The target is a DUF6415 family natural product biosynthesis protein from Streptomyces, possibly a single domain of it.

Target sequence: MQDVAIALGLADMAPTGPTTRDVITRLRAHIEASLDGADRFVLTVPRTAHRRYIVSETIQHARSLIAAPVDQGDPAARLRLLAKAADHLSQYAQAYSIRRDGL

Starting binder sequence: SLSVFEQAREIADLYEKLAKNFLEEKKEDPEELEEDRELFIQQLDLYEEHFEELVEDAKKKGDADEEEAERYRRMIRRYQRELAQ

Folding the sequences together gives this model.
């Protein structure tokens, strides 16, 4: 959550340097921490449902983002991509926890 | 292993596939799709952002086909108009 807001703010300021790399690294870690919960959320969605396809695509895309080298590409673009992917995956992981608790 | 521009092509192809899937589902069950519309648009926007980052990276490496990239942008803009309807 807070790192997402920091990353979007940094992206607007032509970011470089150690602070930007630290935020990128933390966002990649947030994505990795959210993958298991997001994968489990997919399993709760009916196989034929359109939502399952969308969520699966989101997870696969997030994996491709963190598979790229940490220093690849434009830092502003990387911050925005990682921040949005992390936010989406954390929402899915949270949705899984709610569904488990609500049953 | 794919070059950076080849990766851009793959992301643009994923954009097209997801956009087509959304439009087909919209025809079949428009009411059920409403809750998912935001998730769908978010993912499409993220694919577009990723595509542009890869094109820019490929340009810096001298590996970008600017004419082909512009054709993909036209495809993306066309779907954006359809999705806005």
């Amino acid at each position: 959550m807070q790192d997402v807001a920091i990353a979007l703010g940094l992206a607007d300021m032509a970011p470089t340097g150690p602070t930007t790399r630290d935020v990128i690294t933390r966002l990649r870690a947030h994505i990795e921490a959210s993958l298991d919960g997001a994968d489990r959320f997919v399993l709760t969605v009916p196989r034929t449902a359109h939502r399952r396809y969308i969520v699966s695509e989101t997870i696969q895309h997030a994996r491709s983002l963190i598979a790229a080298p940490v220093d690849q590409g434009d830092p502003a673009a990387r911050l925005r991509l990682l921040a949005k992917a992390a936010d989406h995956l954390s929402q899915y992981a949270q949705a899984y926890s709610i569904r488990r608790d609500g049953l | 292993s794919l070059s950076v521009f080849e990766q851009a092509r793959e992301i643009a192809d994923l954009y097209e596939k997801l956009a087509k899937n959304f439009l087909e589902e919209k025809k079949e069950d428009p009411e059920e799709l409403e809750e998912d519309r935001e998730l769908f648009i978010q993912q499409l926007d993220l694919y577009e952002e990723h595509f542009e980052e890869l094109v820019e990276d490929a340009k810096k490496k001298g590996d970008a086909d600017e004419e082909e990239a512009e054709r993909y942008r036209r495809m993306i803009r066309r779907y954006q108009r359809e999705l806005a309807q």

Every structure and outcome here comes from computational prediction, and none has been measured in an assay.

## Round 1: L46I/E49Q

In the binder's second helix, L46 rests against target H61, L81, K84 and A85, while E49 forms a salt bridge with target K84. Introduced into the binder, L46I/E49Q gives a predicted affinity that is severely compromised.

The mutant cannot be placed reliably on the target. Isoleucine's branch near the backbone may fit poorly, and glutamine gives up the charge, but the effects cannot be separated.

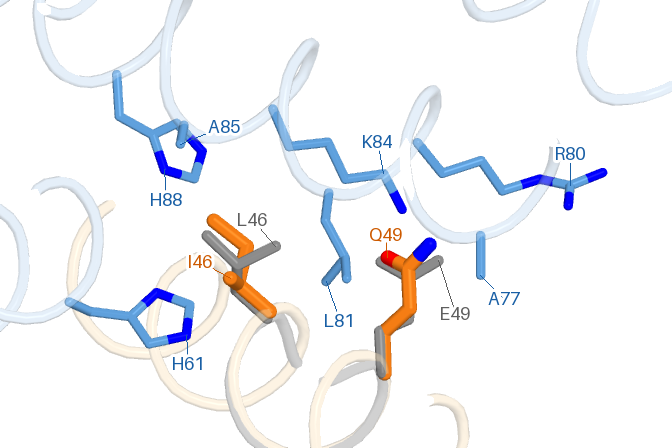
L46I/E49Q overlaid on the starting pose near target H61, L81 and K84, with old side chains gray, new ones orange and target residues blue. Each close-up shows one of several predicted models, with close polar atoms joined by dashes; some don't hold up in repeat predictions, and the text doesn't count them.

## Round 2: E49Q/E53D

Binder E49 pairs with target K84, and E53, a turn further along, lies against target A77 and L81 and pairs with R78. On the matter of E49Q/E53D, predicted binding suffers badly.

No dependable pose emerges. Neutralizing one acid while shortening its neighbor may loosen the hold on this positively charged stretch.

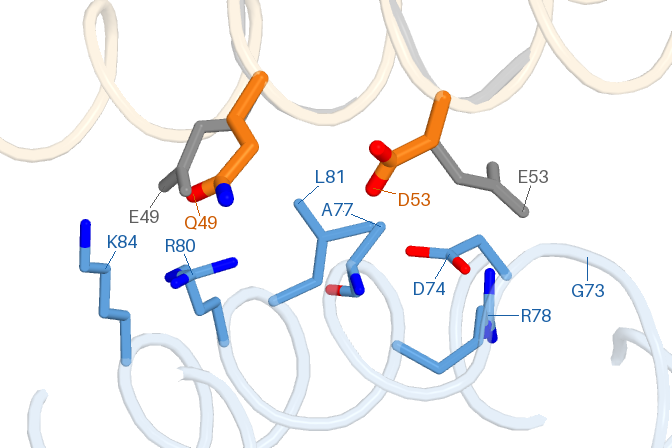
E49Q/E53D overlaid on the starting pose near target R78, R80 and K84.

## Round 3: L39E

Binder L39, in the second helix, touches target Y92. Once L39E is introduced, the design is predicted to become a much weaker binder.

Its placement is uncertain. A carboxylate is costly to shield from water, so it probably makes a poor substitute for leucine at a hydrophobic contact.

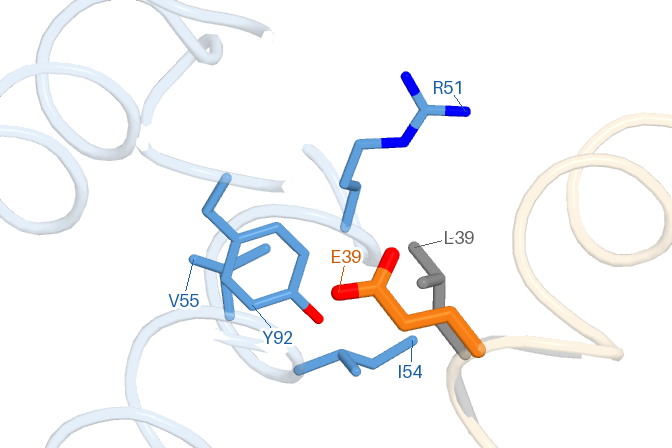
L39E overlaid on the starting pose near target R51, I54 and Y92.

## Round 4: H50F

The binder's H50 hydrogen-bonds to target H61 and nestles against it, L65 and L81. Adding H50F to the binder should make predicted binding far weaker.

No trustworthy complex results. Phenylalanine keeps a ring but is larger and lacks histidine's hydrogen-bonding nitrogens, suggesting that hydrophobic bulk alone does not satisfy this site.

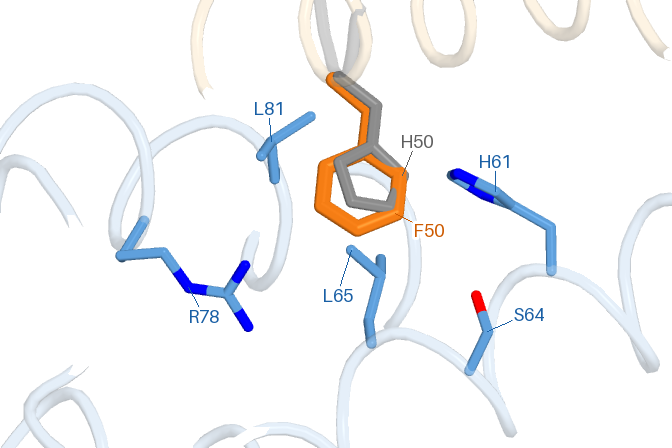
Binder H50F overlaid on the starting pose near target H61, L65 and L81.

## Round 5: F40Q

Binder F40, in the second helix, lies against the target's H50 and I54. Honestly, the F40Q mutant looks like a big step backward in predicted binding.

The pose becomes unreliable. A flexible, polar glutamine likely cannot replace the broad nonpolar face that phenylalanine offers target I54.

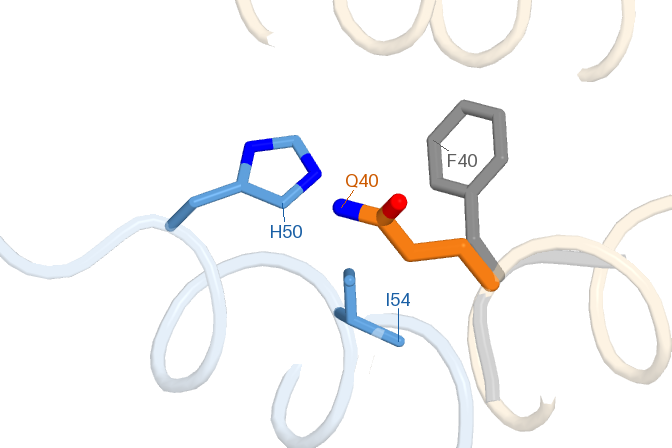
F40Q overlaid on the starting pose near target H50 and I54.

## Round 6: Q43M/L46Q

Binder Q43 touches and hydrogen-bonds to target T58, while L46 sits among target H61, L81, K84 and A85. Introduced together, Q43M/L46Q gives a computed affinity that is heavily compromised.

There is no credible pose to inspect. Methionine gives up the amide's hydrogen bond, and glutamine brings polarity into a leucine site; either could be responsible.

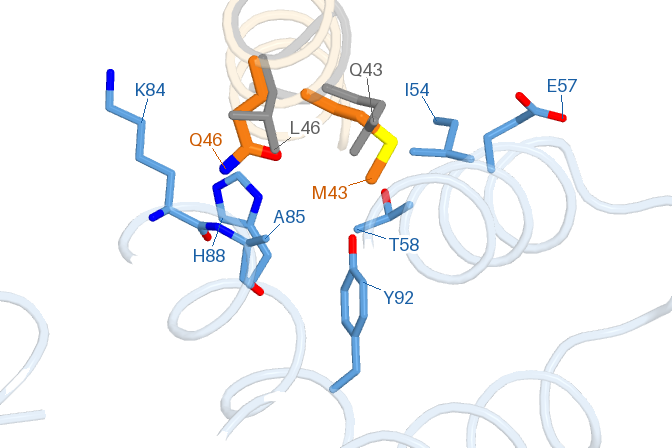
Q43M/L46Q overlaid on the starting pose near target T58, K84 and A85.

## Round 7: I11V/E53D

I11, in the binder's first helix, only grazes target H61, while E53 contacts target A77, L81 and R78. With I11V/E53D, modelled binding suffers greatly.

The binder finds no settled position. Each side chain loses just one carbon, and the contacts do not reveal why this pairing costs so much.

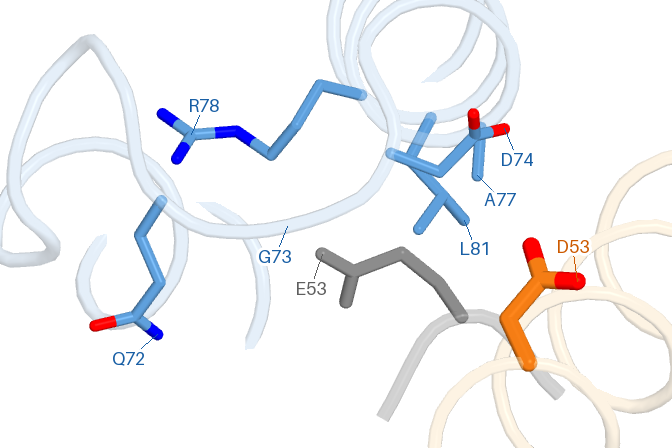
E53D near target D74, A77, R78 and L81.

## Round 8: L18I/Y47T

Binder L18, in the first helix, touches target Y53. Binder Y47, in the second, hydrogen-bonds to target E57 and leans on H61. Once L18I/Y47T is introduced, the design is expected to be a far weaker binder.

The pose shifts, with I18 meeting target I54 and T47 only brushing H88. Binder E28 gains a hydrogen bond to target H50 while N21 loses its own, and binder Q42 leaves target H88. Losing the tyrosine's ring and reach is a plausible cause, though L18I may contribute.

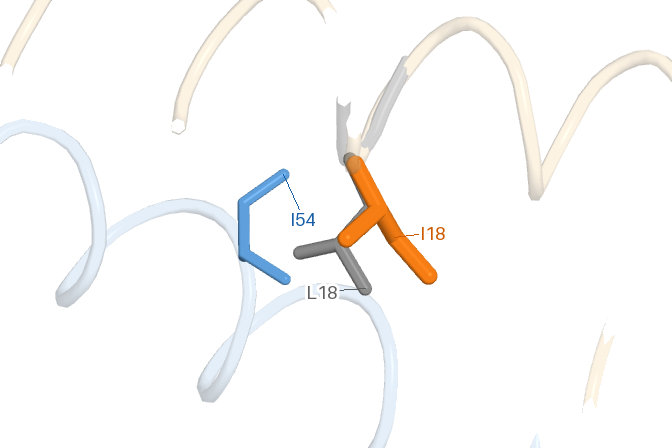
L18I beside target I54, with the old binder overlaid on the new pose.

## Round 9: L39F/E49L

Binder L39 contacts target Y92, and E49 pairs with target K84. Adding L39F/E49L should make modelled binding much weaker.

No convincing placement is found. Phenylalanine may crowd its site and leucine cannot form the salt bridge, so extra hydrophobicity is no sure gain.

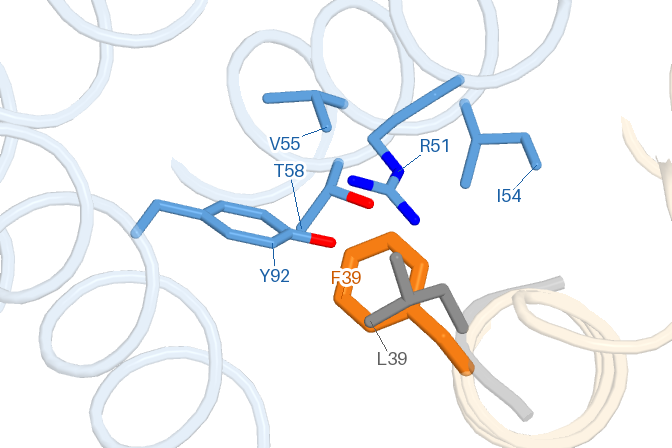
L39F overlaid on the starting pose near target R51, I54 and Y92.

## Round 10: N21H

N21, in the binder's first helix, hydrogen-bonds to target H50 and touches Y53. The N21H mutant looks like an improvement in predicted binding, and it becomes the current lead.

H21 stays against target Y53 without the hydrogen bond. Elsewhere, binder D36 gains a hydrogen bond to the backbone of target R51, binder Q43 reaches target I54, and binder D57 meets target G73, while Q42 leaves target H88. The histidine ring may suit the tyrosine better than an amide does, helping the whole binder settle.

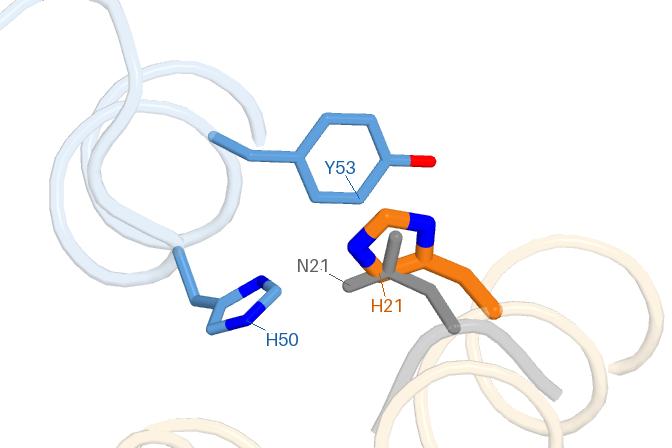
N21H beside target H50 and Y53.

## Round 11: L18V/E53D

In the current lead, L18 touches target Y53 and I54, and E53 lies against target A77 and L81, no longer bridging to R78. Introduced into this binder, L18V/E53D gives a predicted affinity that is improved. Both mutations are carried forward with N21H.

V18 keeps its contact with target Y53. D53 lies against target G73 and A77 and hydrogen-bonds to the backbone of D74. Binder K17 gains a salt bridge with target E57, while binder Y47 loses its hydrogen bond to that residue and binder H50 loses its packing against target H61.

Shorter side chains may let the helices seat differently, though neither mutation can take sole credit. E53D was also in the losing mutants of rounds 2 and 7, so any benefit appears to depend on the accompanying residues.

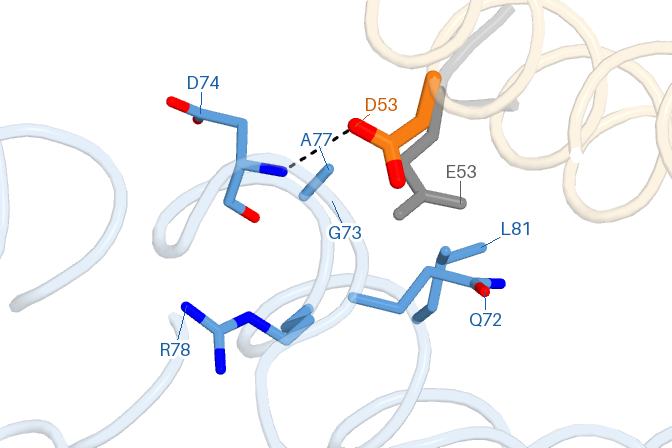
E53D beside target G73, D74 and A77.

## Round 12: L14N/D36K

L14, in the binder's first helix, has only slight contact with target E57. D36, in the second, sits against target R51, pairing with its charge and hydrogen-bonding to its backbone. As for L14N/D36K, predicted binding suffers severely.

The complex is poorly defined. Lysine would put a positive charge beside the arginine, an obvious suspect, although L14N is not tested alone.

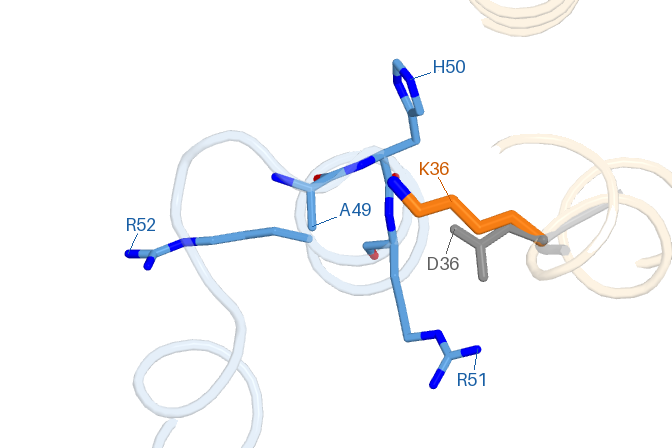
D36K overlaid on the current lead's pose near target H50, R51 and R52.

## Round 13: D36Y

Binder D36 holds target R51 by both side chain and backbone. Once D36Y is introduced, the design is predicted to become a much weaker binder.

No reliable pose remains. Tyrosine does not reverse the charge, so the loss suggests that the small, acidic aspartate itself matters.

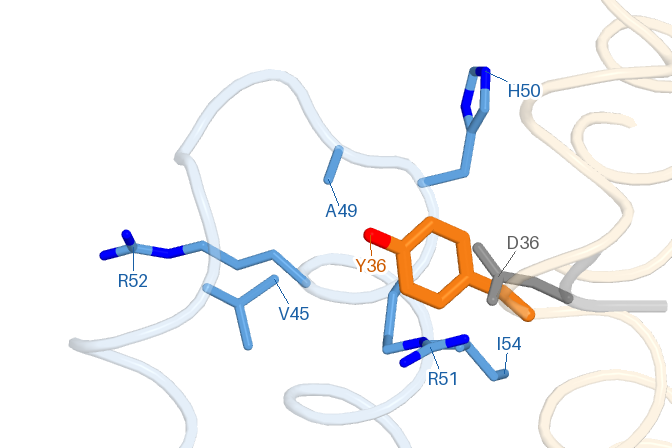
D36Y overlaid on the current lead's pose near target H50, R51 and I54.

## Round 14: K17I/D57N

K17, in the binder's first helix, forms a salt bridge with target E57, and the binder's D57, in the second, touches target G73. Adding K17I/D57N should make computed binding far weaker.

The pose moves, and neither new residue keeps a steady contact. Binder Q7 loses its hydrogen bond to target Q72, binder E32 leaves target H50, and binder L39 leaves target R51. The missing salt bridge may unsettle the interface, but D57N could share the blame.

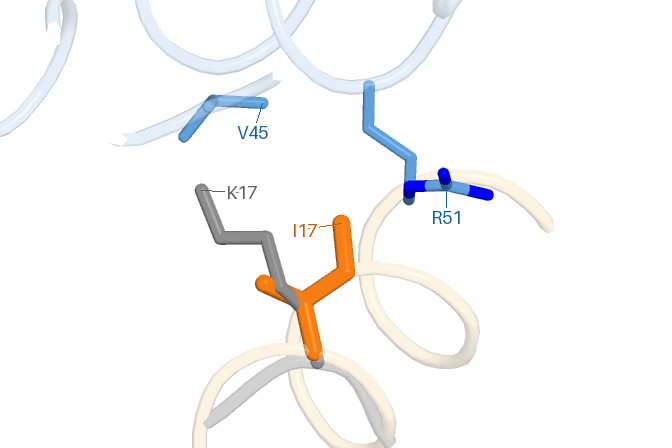
K17I with target V45 and R51, the old binder overlaid on the new pose.

## Round 15: V4T/E49S

V4, near the start of the binder's first helix, skims target Q72. Binder E49 now lies against target R80 and L81 and forms salt bridges with R80 and K84. Frankly, V4T/E49S looks like a large step backward in predicted affinity.

The binder adopts a different pose: T4 has no lasting contact, and S49 touches and hydrogen-bonds to target H61. Serine lacks glutamate's reach and charge. Every mutant replacing E49 fares poorly, which points to that charge, although each carries a second mutation.

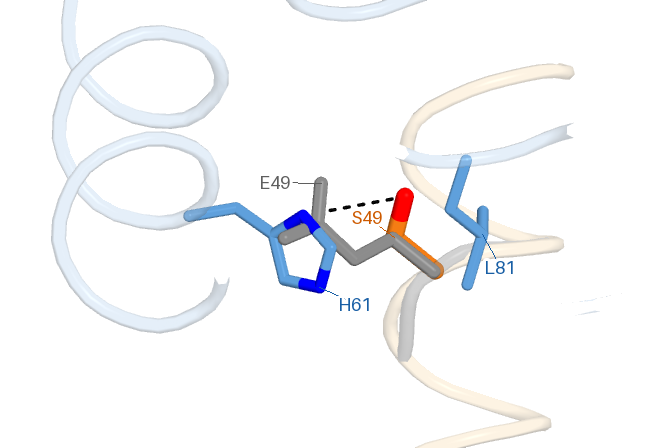
E49S beside target H61 and L81, with the old binder overlaid on the new pose.

## Round 16: K17W

Binder K17 pairs with target E57. Introduced alone, K17W gives a predicted affinity that is severely compromised.

The pose shifts, with W17 against target Y53 and E57 and binder L14 also meeting E57. Binder H21 leaves target Y53 to touch and hydrogen-bond to target H50, while binder Q7 and E32 lose target Q72 and H50, respectively. The new packing apparently cannot repay the lost salt bridge and the rearrangement.

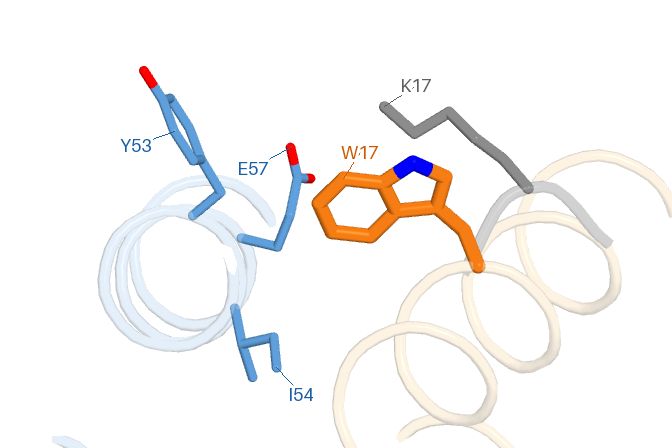
K17W beside target Y53, I54 and E57.

## The resulting design

The best design is L18V/N21H/E53D, which has a confidently modelled interface and is predicted to bind better than the start.

Final binder sequence: SLSVFEQAREIADLYEKVAKHFLEEKKEDPEELEEDRELFIQQLDLYEEHFEDLVEDAKKKGDADEEEAERYRRMIRRYQRELAQ

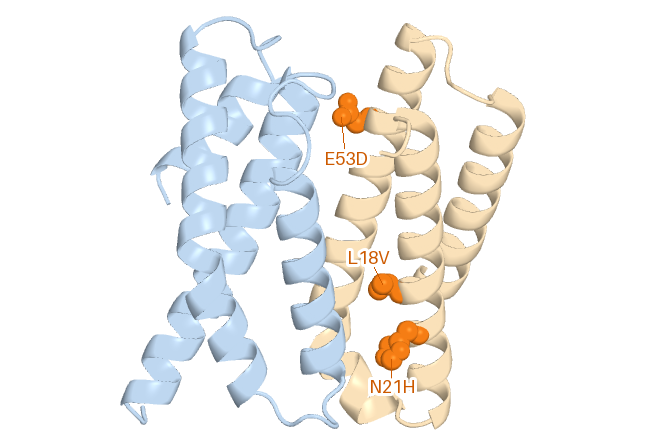
The whole final complex, with the target pale blue, the binder pale orange and the mutated side chains as orange spheres.

The predictions favor a binder whose second helix carries most of the interface. It needs a small acid at position 36 for target R51, leucine at 39 against R51 and I54, and phenylalanine at 40 against Y53 and I54. Histidine at binder position 50 supplies a hydrogen bond to target H61 and packing against L65 and L81.

With less certainty, because they change only in pairs, the predictions also favor binder Q43 for hydrogen bonds to target T58 and H61, L46 against H61 and L81, Y47 against H61, and E49 for R80 and K84.

On the first helix, they favor lysine at 17 for target E57 and histidine at 21 against target Y53. Valine at 18 and aspartate at 53, which reaches the target's G73–D74 loop, are supported only together and alongside H21.

The changes to avoid are removing the binder's charges at 17, 36 and probably 49, putting polar side chains at 39 or 40, and trading a salt bridge or the hydrogen bond of binder H50 for hydrophobic bulk.